# Reading an Antibody Interface One Replacement at a Time: A Viral Tail Protein

The target is a tail protein from a viral metagenome; the sequence shown may be only one domain of it.

Target sequence: MAALDLVAEYVPFLRQLKDSGVKRVEFSGAGATLTEIAAAGASGTRIIITGGRMSANGADVVDIVSGASTVKDTLYFAGADTVSLPAGLEMTLDEAMSFDKTGAAVVIRGWVDYVTITDGQPLGIIGLAGRM

The binder is an antibody Fv, a heavy-chain and a light-chain variable domain.

Starting binder: VH: EVQLQQSGPELVQPGASVKISCKTSGYTFTNYYTHWVKQSHGKSLEWIGGIYPEDDDTSYKQSFKDKATLTVDKSSSTAYMELNSLTSEDSAVYYCATQNGDYWGQGTLVTVSA VL: DILLTQSPAILSVSPGERVSFSCRASQSVRYALHWFQQRINGSPRLLIEYVSTLQSGIPSRFSGSGSGTDFTLTINSVESEDIADYYCQQGREFPFTFGSGTKLEIK

This is the structural model for those sequences.
């Protein structure tokens, strides 16, 4: 998602996104492998990633997990690196979003932008305009 | 080049304490865990604990929580392990190691004489 | 704590033979299983990180395989310089644990 102040013809759209309830959470996972990023929203909703970054200080394999164990995506670090989080990735209904790193000593840091949507709302870029 | 230089051997009496140093160079010490490992003569390796200096995050094996204290001096890029209340069972070689174990110190022999 | 069981305790082989070292974890460590070599009077040396990633400077005759709970280190053609103790180590969760080791002897 482009920052505000990027292109004037999209300013009304960017204001709509800003007003949609997009949340940002910073996360850090030193020591623990499974770390909650965001708690589940209200009953009947699901979390959708809209942006973010994840850094690892060494080689590791990191899953984005819905609830306790449902893997939604896997991020591979060949060494120390920073990657973008997958915009549009959905958690399962009524479930928290977490990451699960493979190595306990690898330090994971980052931030995620996300929204919660009521199940049954349109998914996709056009549908996201109302949610944001 | 990455180096971990440990302090020299220690001969101590039961009940004493010892503080082993691990001076690091060649990498950004504060960005990574440093691990400490015990090896008794003829035996396997036993992880004691690790310390992540940036957040002061320390983790210990339960059997070492009352035996070992891990600290760092960020300005000198040096890790320390203090062993207290020494007994003959603490006689071993003690190693420091980098986060993924690709570099190790040369080991510090601690001998606890009866 | 995750227990790592290595077998056998001693491998005695002739130069040029293929050897395999077994490591079994008491619970899944996913891919956080690493292999170390320790020669007499030496510090441990990392051979393989994350099951199969051969470290810089390690000869290509070394390889690793497995996942979850069952892991194998293989030396395709043993050389006299490979005389050492070999340890597996899990990095999945603290406390890190090591296997009991396998001693490699060359006839």
């Amino acid at each position: 998602m482009a920052a505000l102040d990027l292109v004037a013809e999209y300013v009304p759209f960017l204001r709509q996104l800003k007003d949609s309830g997009v949340k940002r959470v910073e996360f850090s996972g030193a020591g623990a492998t499974l770390t909650e990023i965001a708690a589940a929203g209200a009953s009947g909703t699901r979390i959708i990633i809209t942006g973010g970054r994840m850094s690892a200080n060494g080689a590791d394999v990191v899953d984005i997990v819905s609830g306790a164990s449902t893997v939604k995506d896997t991020l591979y670090f060949a060494g120390a690196d920073t990657v973008s989080l997958p915009a549009g990735l959905e958690m399962t209904l009524d479930e928290a979003m977490s990451f699960d790193k493979t190595g306990a000593a690898v330090v994971i840091r980052g931030w995620v932008d996300y929204v919660t949507i009521t199940d049954g709302q349109p998914l996709g870029i056009i549908g996201l305009a109302g949610r944001m | 080049e990455v180096q971990l230089q440990q302090s020299g051997p220690e001969l101590v009496q039961p009940g004493a304490s010892v503080k082993i140093s691990c001076k690091t160079s060649g990498y950004t010490f504060t960005n990574y865990y440093t691990h400490w490992v015990k090896q008794s003569h003829g035996k396997s390796l036993e992880w004691i604990g690790g310390i992540y200096p940036e957040d002061d995050d320390t983790s210990y094996k339960q059997s070492f929580k009352d035996k070992a204290t891990l600290t760092v001096d960020k300005s000198s890029s040096t890790a320390y392990m203090e062993l207290n209340s020494l007994t003959s069972e603490d006689s071993a070689v003690y190693y420091c190691a980098t986060q993924n174990g690709d570099y190790w110190g040369q080991g510090t022999l601690v001998t606890v004489s009866a | 704590d995750i227990l790592l069981t290595q077998s056998p305790a001693i491998l005695s082989v002739s130069p040029g033979e293929r050897v395999s070292f077994s490591c079994r974890a008491s619970q899944s460590v996913r891919y956080a299983l690493h292999w170390f070599q320790q020669r007499i009077n030496g510090s441990p040396r990392l051979l393989i990180e994350y099951v199969s990633t051969l470290q810089s400077g390690i000869p290509s005759r070394f390889s690793g395989s497995g996942s979850g709970t069952d892991f194998t280190l293989t030396i395709n053609s043993v050389e006299s310089e490979d005389i050492a103790d070999y340890y597996c180590q899990q990095g999945r969760e603290f406390p890190f644990t090591f296997g009991s080791g396998t001693k490699l002897e060359i006839k």

The prefixes H: and L: mark the binder's heavy and light chains, and residues without a prefix belong to the target. Numbering runs sequentially along each chain, so it may differ from standard antibody schemes.

The site combines strand residues (D60, V61, D63, D100, K101, R109) with loop residues (A30, G31, T33, N57, A59, T102 to A105, V106, V107). It therefore offers acidic patches, one exposed arginine, and a run of small, mostly nonpolar loop residues. In the starting binder, the heavy chain covers N57, A105, V107 and R109, while the light chain covers A59, D60, D63 and the stretch from D100 to A105.

Every structure and outcome below is computed, not measured: likely, perhaps, but unverified. Each round changes the best design so far, called the reference.

## Round 1: H:D55Y/L:Y50L

Replacement set H:D55Y/L:Y50L; predicted standing against the reference: outperforms it. The design becomes the new reference.

H:55 lies in CDR-H2, where the aspartate forms a salt bridge with the target's R109. Tyrosine gives up that charge pairing but keeps a hydrogen bond to R109 and adds packing against A30. L:50 lies in CDR-L2, where the tyrosine hydrogen-bonds to D60 and the backbone of A59 and packs against A59, D60 and T102. Leucine keeps only the packing on A59 and D60. Nearby, L:R30 gains a hydrogen bond to the backbone of D100, and L:Y31 packs against V61. Tyrosine's mix of aromatic surface and polarity may suit the ground between A30 and R109, but the two replacements come together, so neither earns the credit alone.

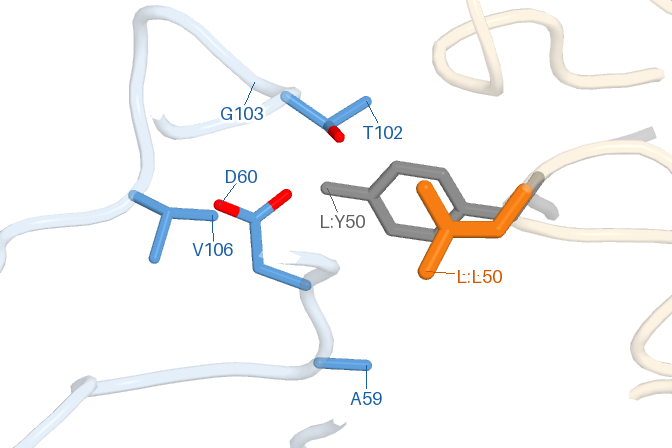
Close-up of L:Y50L with target residues A59, D60, T102, G103 and V106; the old side chain is gray, the new one orange and the target blue. These views use one predicted model apiece and draw its polar contacts as dashes; the text goes by what most predictions agree on, which may be fewer bonds.

## Round 2: L:L50K

Following L:L50K, the target is predicted to be bound worse than by the reference, which stays in place.

The leucine in CDR-L2 packs against A59 and D60. Lysine swaps that packing for a side-chain hydrogen bond to the backbone of A59, and L:R30 loses its hydrogen bond to the backbone of D100. Although D60 is acidic, no salt bridge to it appears. The likely inference is that one polar contact does not repay the lost nonpolar packing.

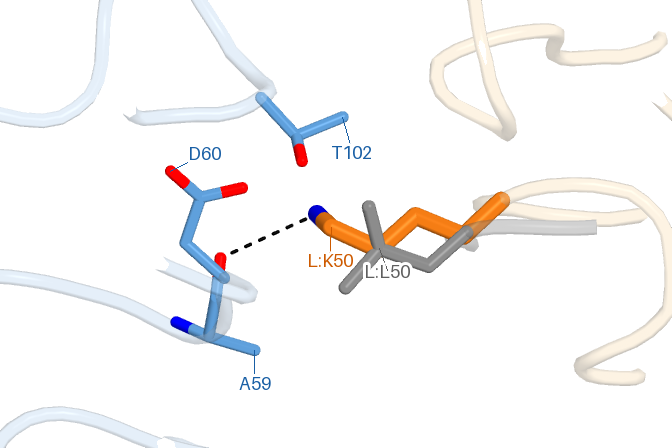
Close-up of L:L50K with target residues A59, D60 and T102.

## Round 3: L:R92H

L:R92H is likely a wash: predicted binding is about the same, and the reference stays.

L:R92, in CDR-L3, packs against T33, forms a salt bridge with D100 and hydrogen-bonds to the backbone of K101. Its own backbone also pairs with that of A104. Histidine keeps the backbone pairing and finds a hydrogen bond to the backbone of T102, but loses the rest. Those losses would suggest a weaker hold, so the contacts do not explain the near tie.

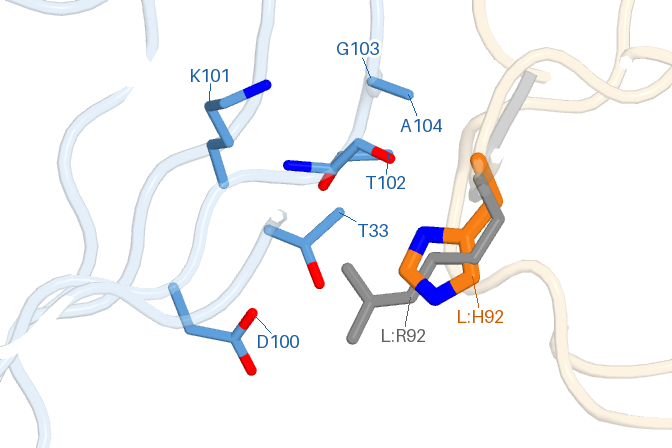
Close-up of L:R92H with target residues T33, D100, K101, T102, G103 and A104.

## Round 4: H:Y52V/L:R92P

On the matter of H:Y52V/L:R92P, binding is predicted to suffer badly. The reference stays.

H:Y52, in CDR-H2, packs against V107 and hydrogen-bonds to R109. L:R92 makes the contacts described in the previous round. The model cannot place either new residue reliably, so there are no trustworthy new contacts to compare. Valine's side chain cannot hydrogen-bond and proline carries no charge, so both may leave polar partners unanswered. How the damage divides between them is unknown.

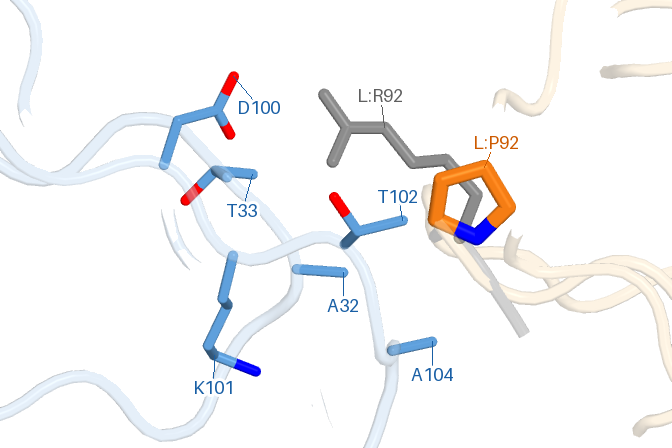
Close-up of L:R92P with target residues A32, T33, D100, K101, T102 and A104.

## Round 5: L:E93Q

In the L:E93Q variant, the binder's hold on the target is predicted to be roughly unchanged. The reference stays.

L:93, in CDR-L3, sits at the margin of the contact, where glutamate only grazes A104. Glutamine does the same. The backbone pairing between L:R92 and A104 drops out, without a clear predicted cost. With so slight a contact, losing the negative charge probably matters little here.

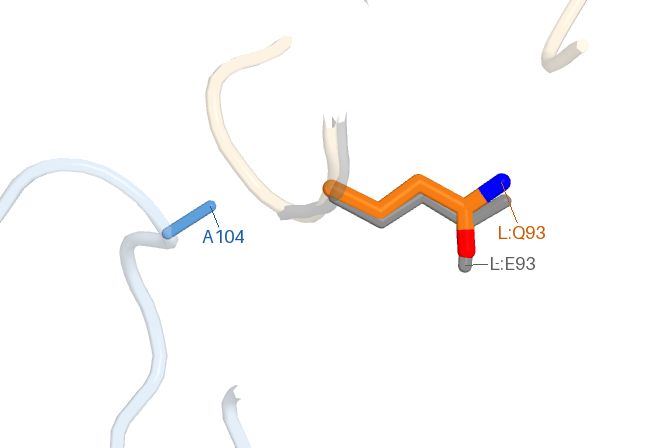
Close-up of L:E93Q with target residue A104.

## Round 6: L:G91P

For the L:G91P variant, we'd expect binding to be weaker than the reference's. The reference stays.

L:G91, also in CDR-L3, contacts the target through its backbone, which hydrogen-bonds with the backbone of A104. Proline retains that bond in the model, so the contacts do not explain the decline. Proline is bulkier than glycine, and the added size may be unwelcome in this loop.

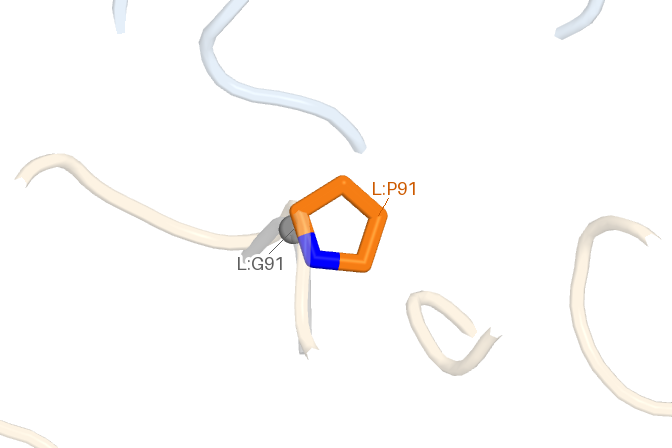
Close-up of L:G91P; no target residue is close enough to be drawn.

## Round 7: H:H35D/H:D57Q

Replacement set H:H35D/H:D57Q; predicted standing against the reference: underperforms it by a wide margin. The reference stays.

H:H35, in CDR-H1, makes only light contact with A105, and aspartate there has no steady contact at all. H:D57, in CDR-H2, lightly meets A30; glutamine does more, packing against A30 and hydrogen-bonding to its backbone. L:F96 also gains packing on A104, while L:R30 loses its hydrogen bond to the backbone of D100. The visible gains do not prevent the large predicted loss, and the contacts do not show why. Aspartate's new charge at H:35 is one possible culprit, but the pair is never separated.

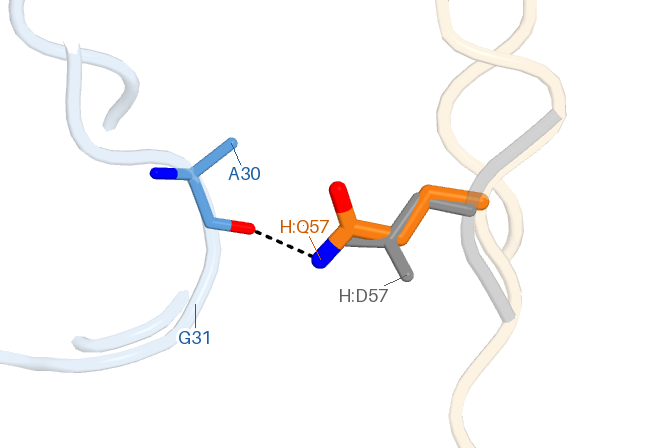
Close-up of H:D57Q with target residues A30 and G31.

## Round 8: H:Q99N

Following H:Q99N, the target is predicted to be bound worse than by the reference, which stays in place.

H:Q99, in CDR-H3, hydrogen-bonds to N57 and to the backbone of A105, and packs against A105. Asparagine carries the same amide group on a shorter side chain, and makes only faint contact with both residues. L:F96 gains packing on A104, while L:R92 loses its backbone pairing there. The shorter reach is the probable reason for the decline.

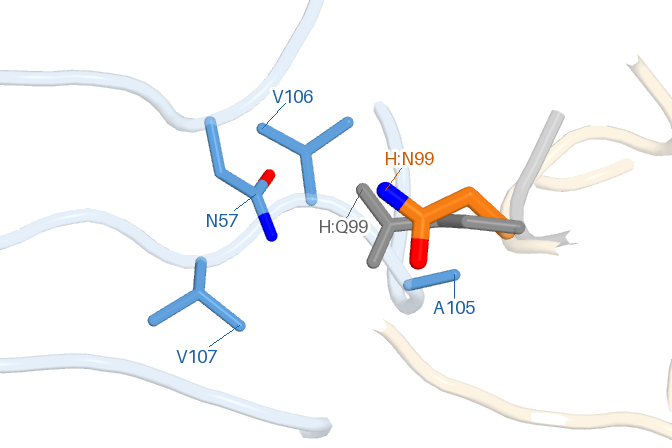
Close-up of H:Q99N with target residues N57, A105, V106 and V107.

## Round 9: H:Q99L

H:Q99L is likely a setback, and the reference stays.

Leucine packs against A105 and V106, but cannot replace glutamine's hydrogen bonds to N57 and the backbone of A105. L:F96 again gains packing on A104, while L:R30 loses its hydrogen bond to the backbone of D100 and L:R92 its backbone pairing with A104. Extra nonpolar contact probably does not make up for the missing polar groups.

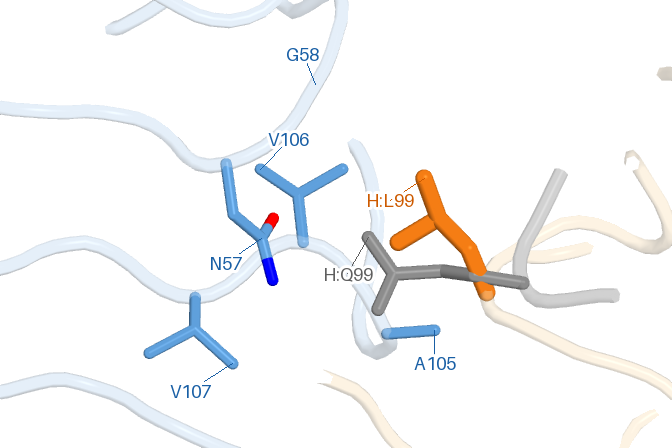
Close-up of H:Q99L with target residues N57, G58, A105, V106 and V107.

## Round 10: L:R30K/L:Y31Q

On the matter of L:R30K/L:Y31Q, binding is predicted to improve. The design becomes the new reference.

Both positions are in CDR-L1. L:R30 forms salt bridges with D63 and D100 and hydrogen-bonds to the backbone of D100. Lysine keeps both salt bridges, consistent with its positive charge, but not the backbone hydrogen bond. L:Y31 packs against V61, whereas glutamine only brushes V61 and T102. On paper contacts are lost, so they do not explain the gain, and the two replacements cannot be told apart.

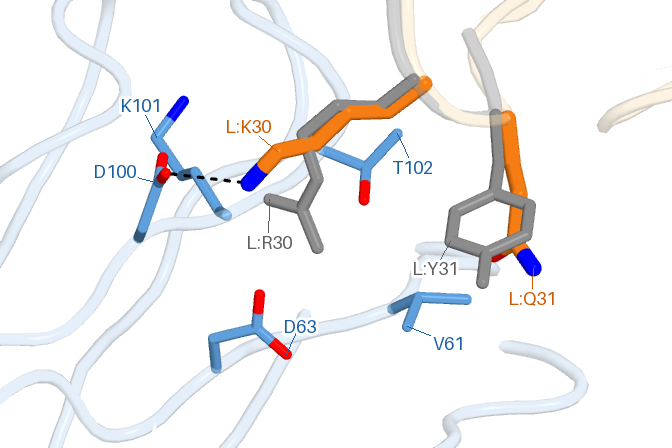
Close-up of L:R30K/L:Y31Q with target residues V61, D63, D100, K101 and T102.

## Round 11: H:E54L/L:R92K

In the H:E54L/L:R92K variant, the binder's hold on the target is predicted to be far weaker. The reference stays.

H:E54, in CDR-H2, forms a salt bridge with R109; leucine, uncharged, hardly meets it. At L:92, lysine keeps the backbone pairing with A104 but loses the arginine's packing on T33, its salt bridge with D100 and its hydrogen bonds to the backbones of K101 and T102. Leaving R109 without its acidic partner may be costly, but the pair does not isolate that effect.

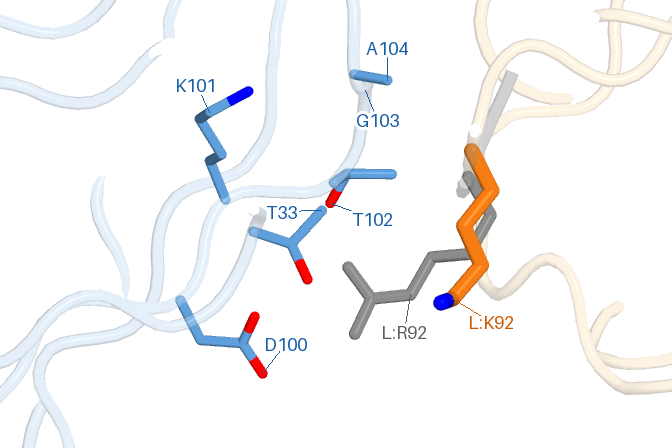
Close-up of L:R92K with target residues T33, D100, K101, T102, G103 and A104.

## Round 12: H:Q99G/L:Q31Y

For the H:Q99G/L:Q31Y variant, we'd expect binding to be much weaker than the reference's. The reference stays.

Glycine has no side chain with which to replace glutamine's hydrogen bond to N57, and it meets A105 only lightly. At L:31, tyrosine returns but touches T102 only faintly, much as glutamine touched V61 and T102. L:F96 gains packing on A104. Losing the polar side chain at H:99 is a plausible cause, though L:Q31Y may contribute.

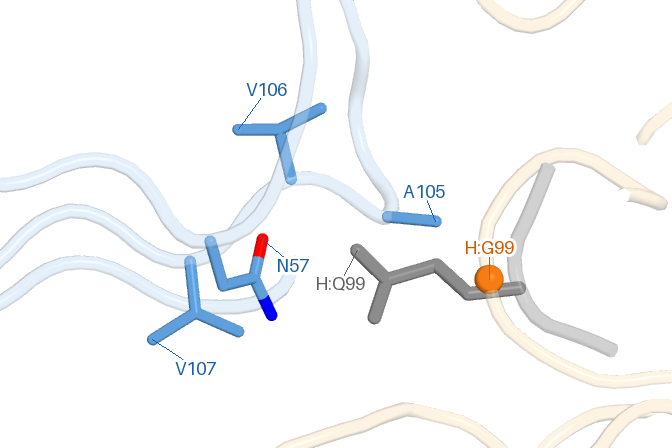
Close-up of H:Q99G with target residues N57, A105, V106 and V107.

## Round 13: H:Y33R/L:G91N

Replacement set H:Y33R/L:G91N; predicted standing against the reference: underperforms it, and by a lot. The reference stays.

H:Y33, in CDR-H1, packs against A30 and A105 and hydrogen-bonds to the backbone of G31. Arginine hydrogen-bonds to the backbones of A30 and A105 and still packs against A105. At L:91, asparagine retains the backbone pairing with A104. Around them, L:R92 loses its backbone pairing with A104 and L:F94 its packing on A105, while L:F96 gains packing on A104. Arginine brings a charge that meets no acidic partner here, a possible reason for the loss, but the pair leaves the blame shared.

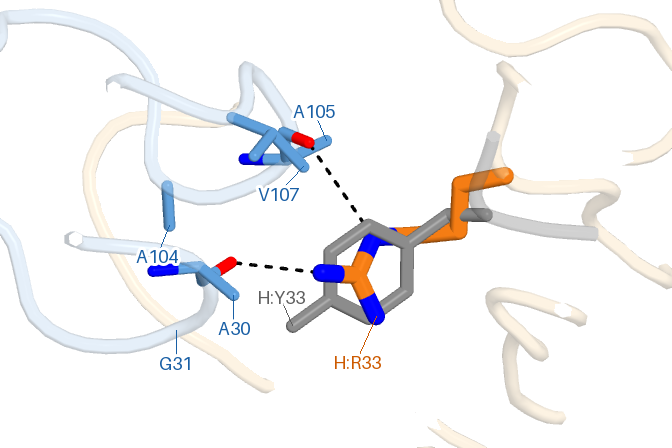
Close-up of H:Y33R with target residues A30, G31, A104, A105 and V107.

## Round 14: L:A32G

Following L:A32G, the target is predicted to be bound better than by the reference. The design becomes the new reference.

L:A32, in CDR-L1, packs against T102, and glycine merely skims it. The contacts therefore do not explain the gain; a smaller residue may simply fit more comfortably here.

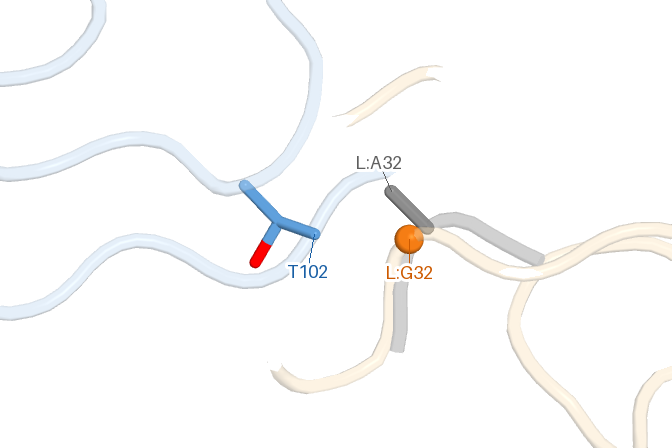
Close-up of L:A32G with target residue T102.

## The design that results

The best design overall is the one from round 14, carrying H:D55Y, L:Y50L, L:R30K, L:Y31Q and L:A32G. It is predicted to bind far better than the starting binder, and the model is confident of its interface.

Final binder: VH: EVQLQQSGPELVQPGASVKISCKTSGYTFTNYYTHWVKQSHGKSLEWIGGIYPEYDDTSYKQSFKDKATLTVDKSSSTAYMELNSLTSEDSAVYYCATQNGDYWGQGTLVTVSA VL: DILLTQSPAILSVSPGERVSFSCRASQSVKQGLHWFQQRINGSPRLLIELVSTLQSGIPSRFSGSGSGTDFTLTINSVESEDIADYYCQQGREFPFTFGSGTKLEIK

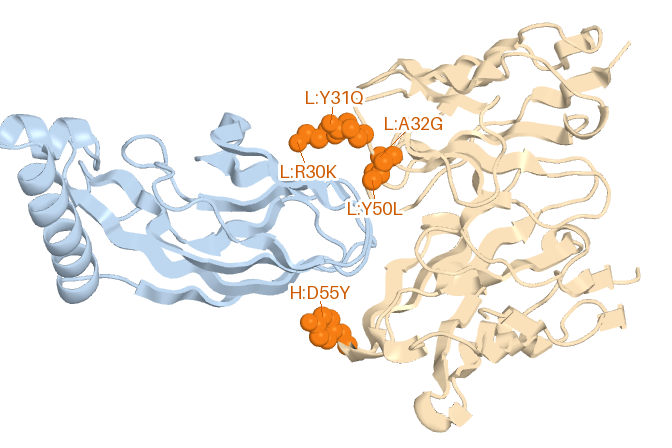
The whole final complex, with the target pale blue, the binder pale orange and the side chains that differ from the start shown as orange spheres.

## What this target wants from a binder

The clearest lesson is at H:99. The predictions favor glutamine, long enough and polar enough to reach N57 and the backbone of A105. Asparagine and leucine each fare worse alone, and glycine does so in a pair.

Around R109, they favor keeping H:Y52 and H:E54, with tyrosine at H:55. The evidence is softer, since each was tested only alongside another change. The same caution covers H:Y33, an aromatic residue beside A30 and A105, and the advice to leave H:H35 and H:D57 alone.

On the light chain, a positive charge at L:30 answers D63 and D100, and lysine serves in the best design. At L:50, leucine is favored over lysine beside A59 and D60. Glycine is favored over proline at L:91 and over alanine at L:32, so added bulk is best avoided at both. L:R92 makes many contacts, yet histidine roughly matches it; proline and lysine appear only in pairs that fare much worse. L:93 tolerates glutamine. L:F94 and L:F96 supply aromatic packing around A104 and A105, but were never varied.

Finally, counting contacts is not enough. Some predicted gains come with fewer visible contacts, and some losses with new ones, so each suggestion here remains a prediction to be tested.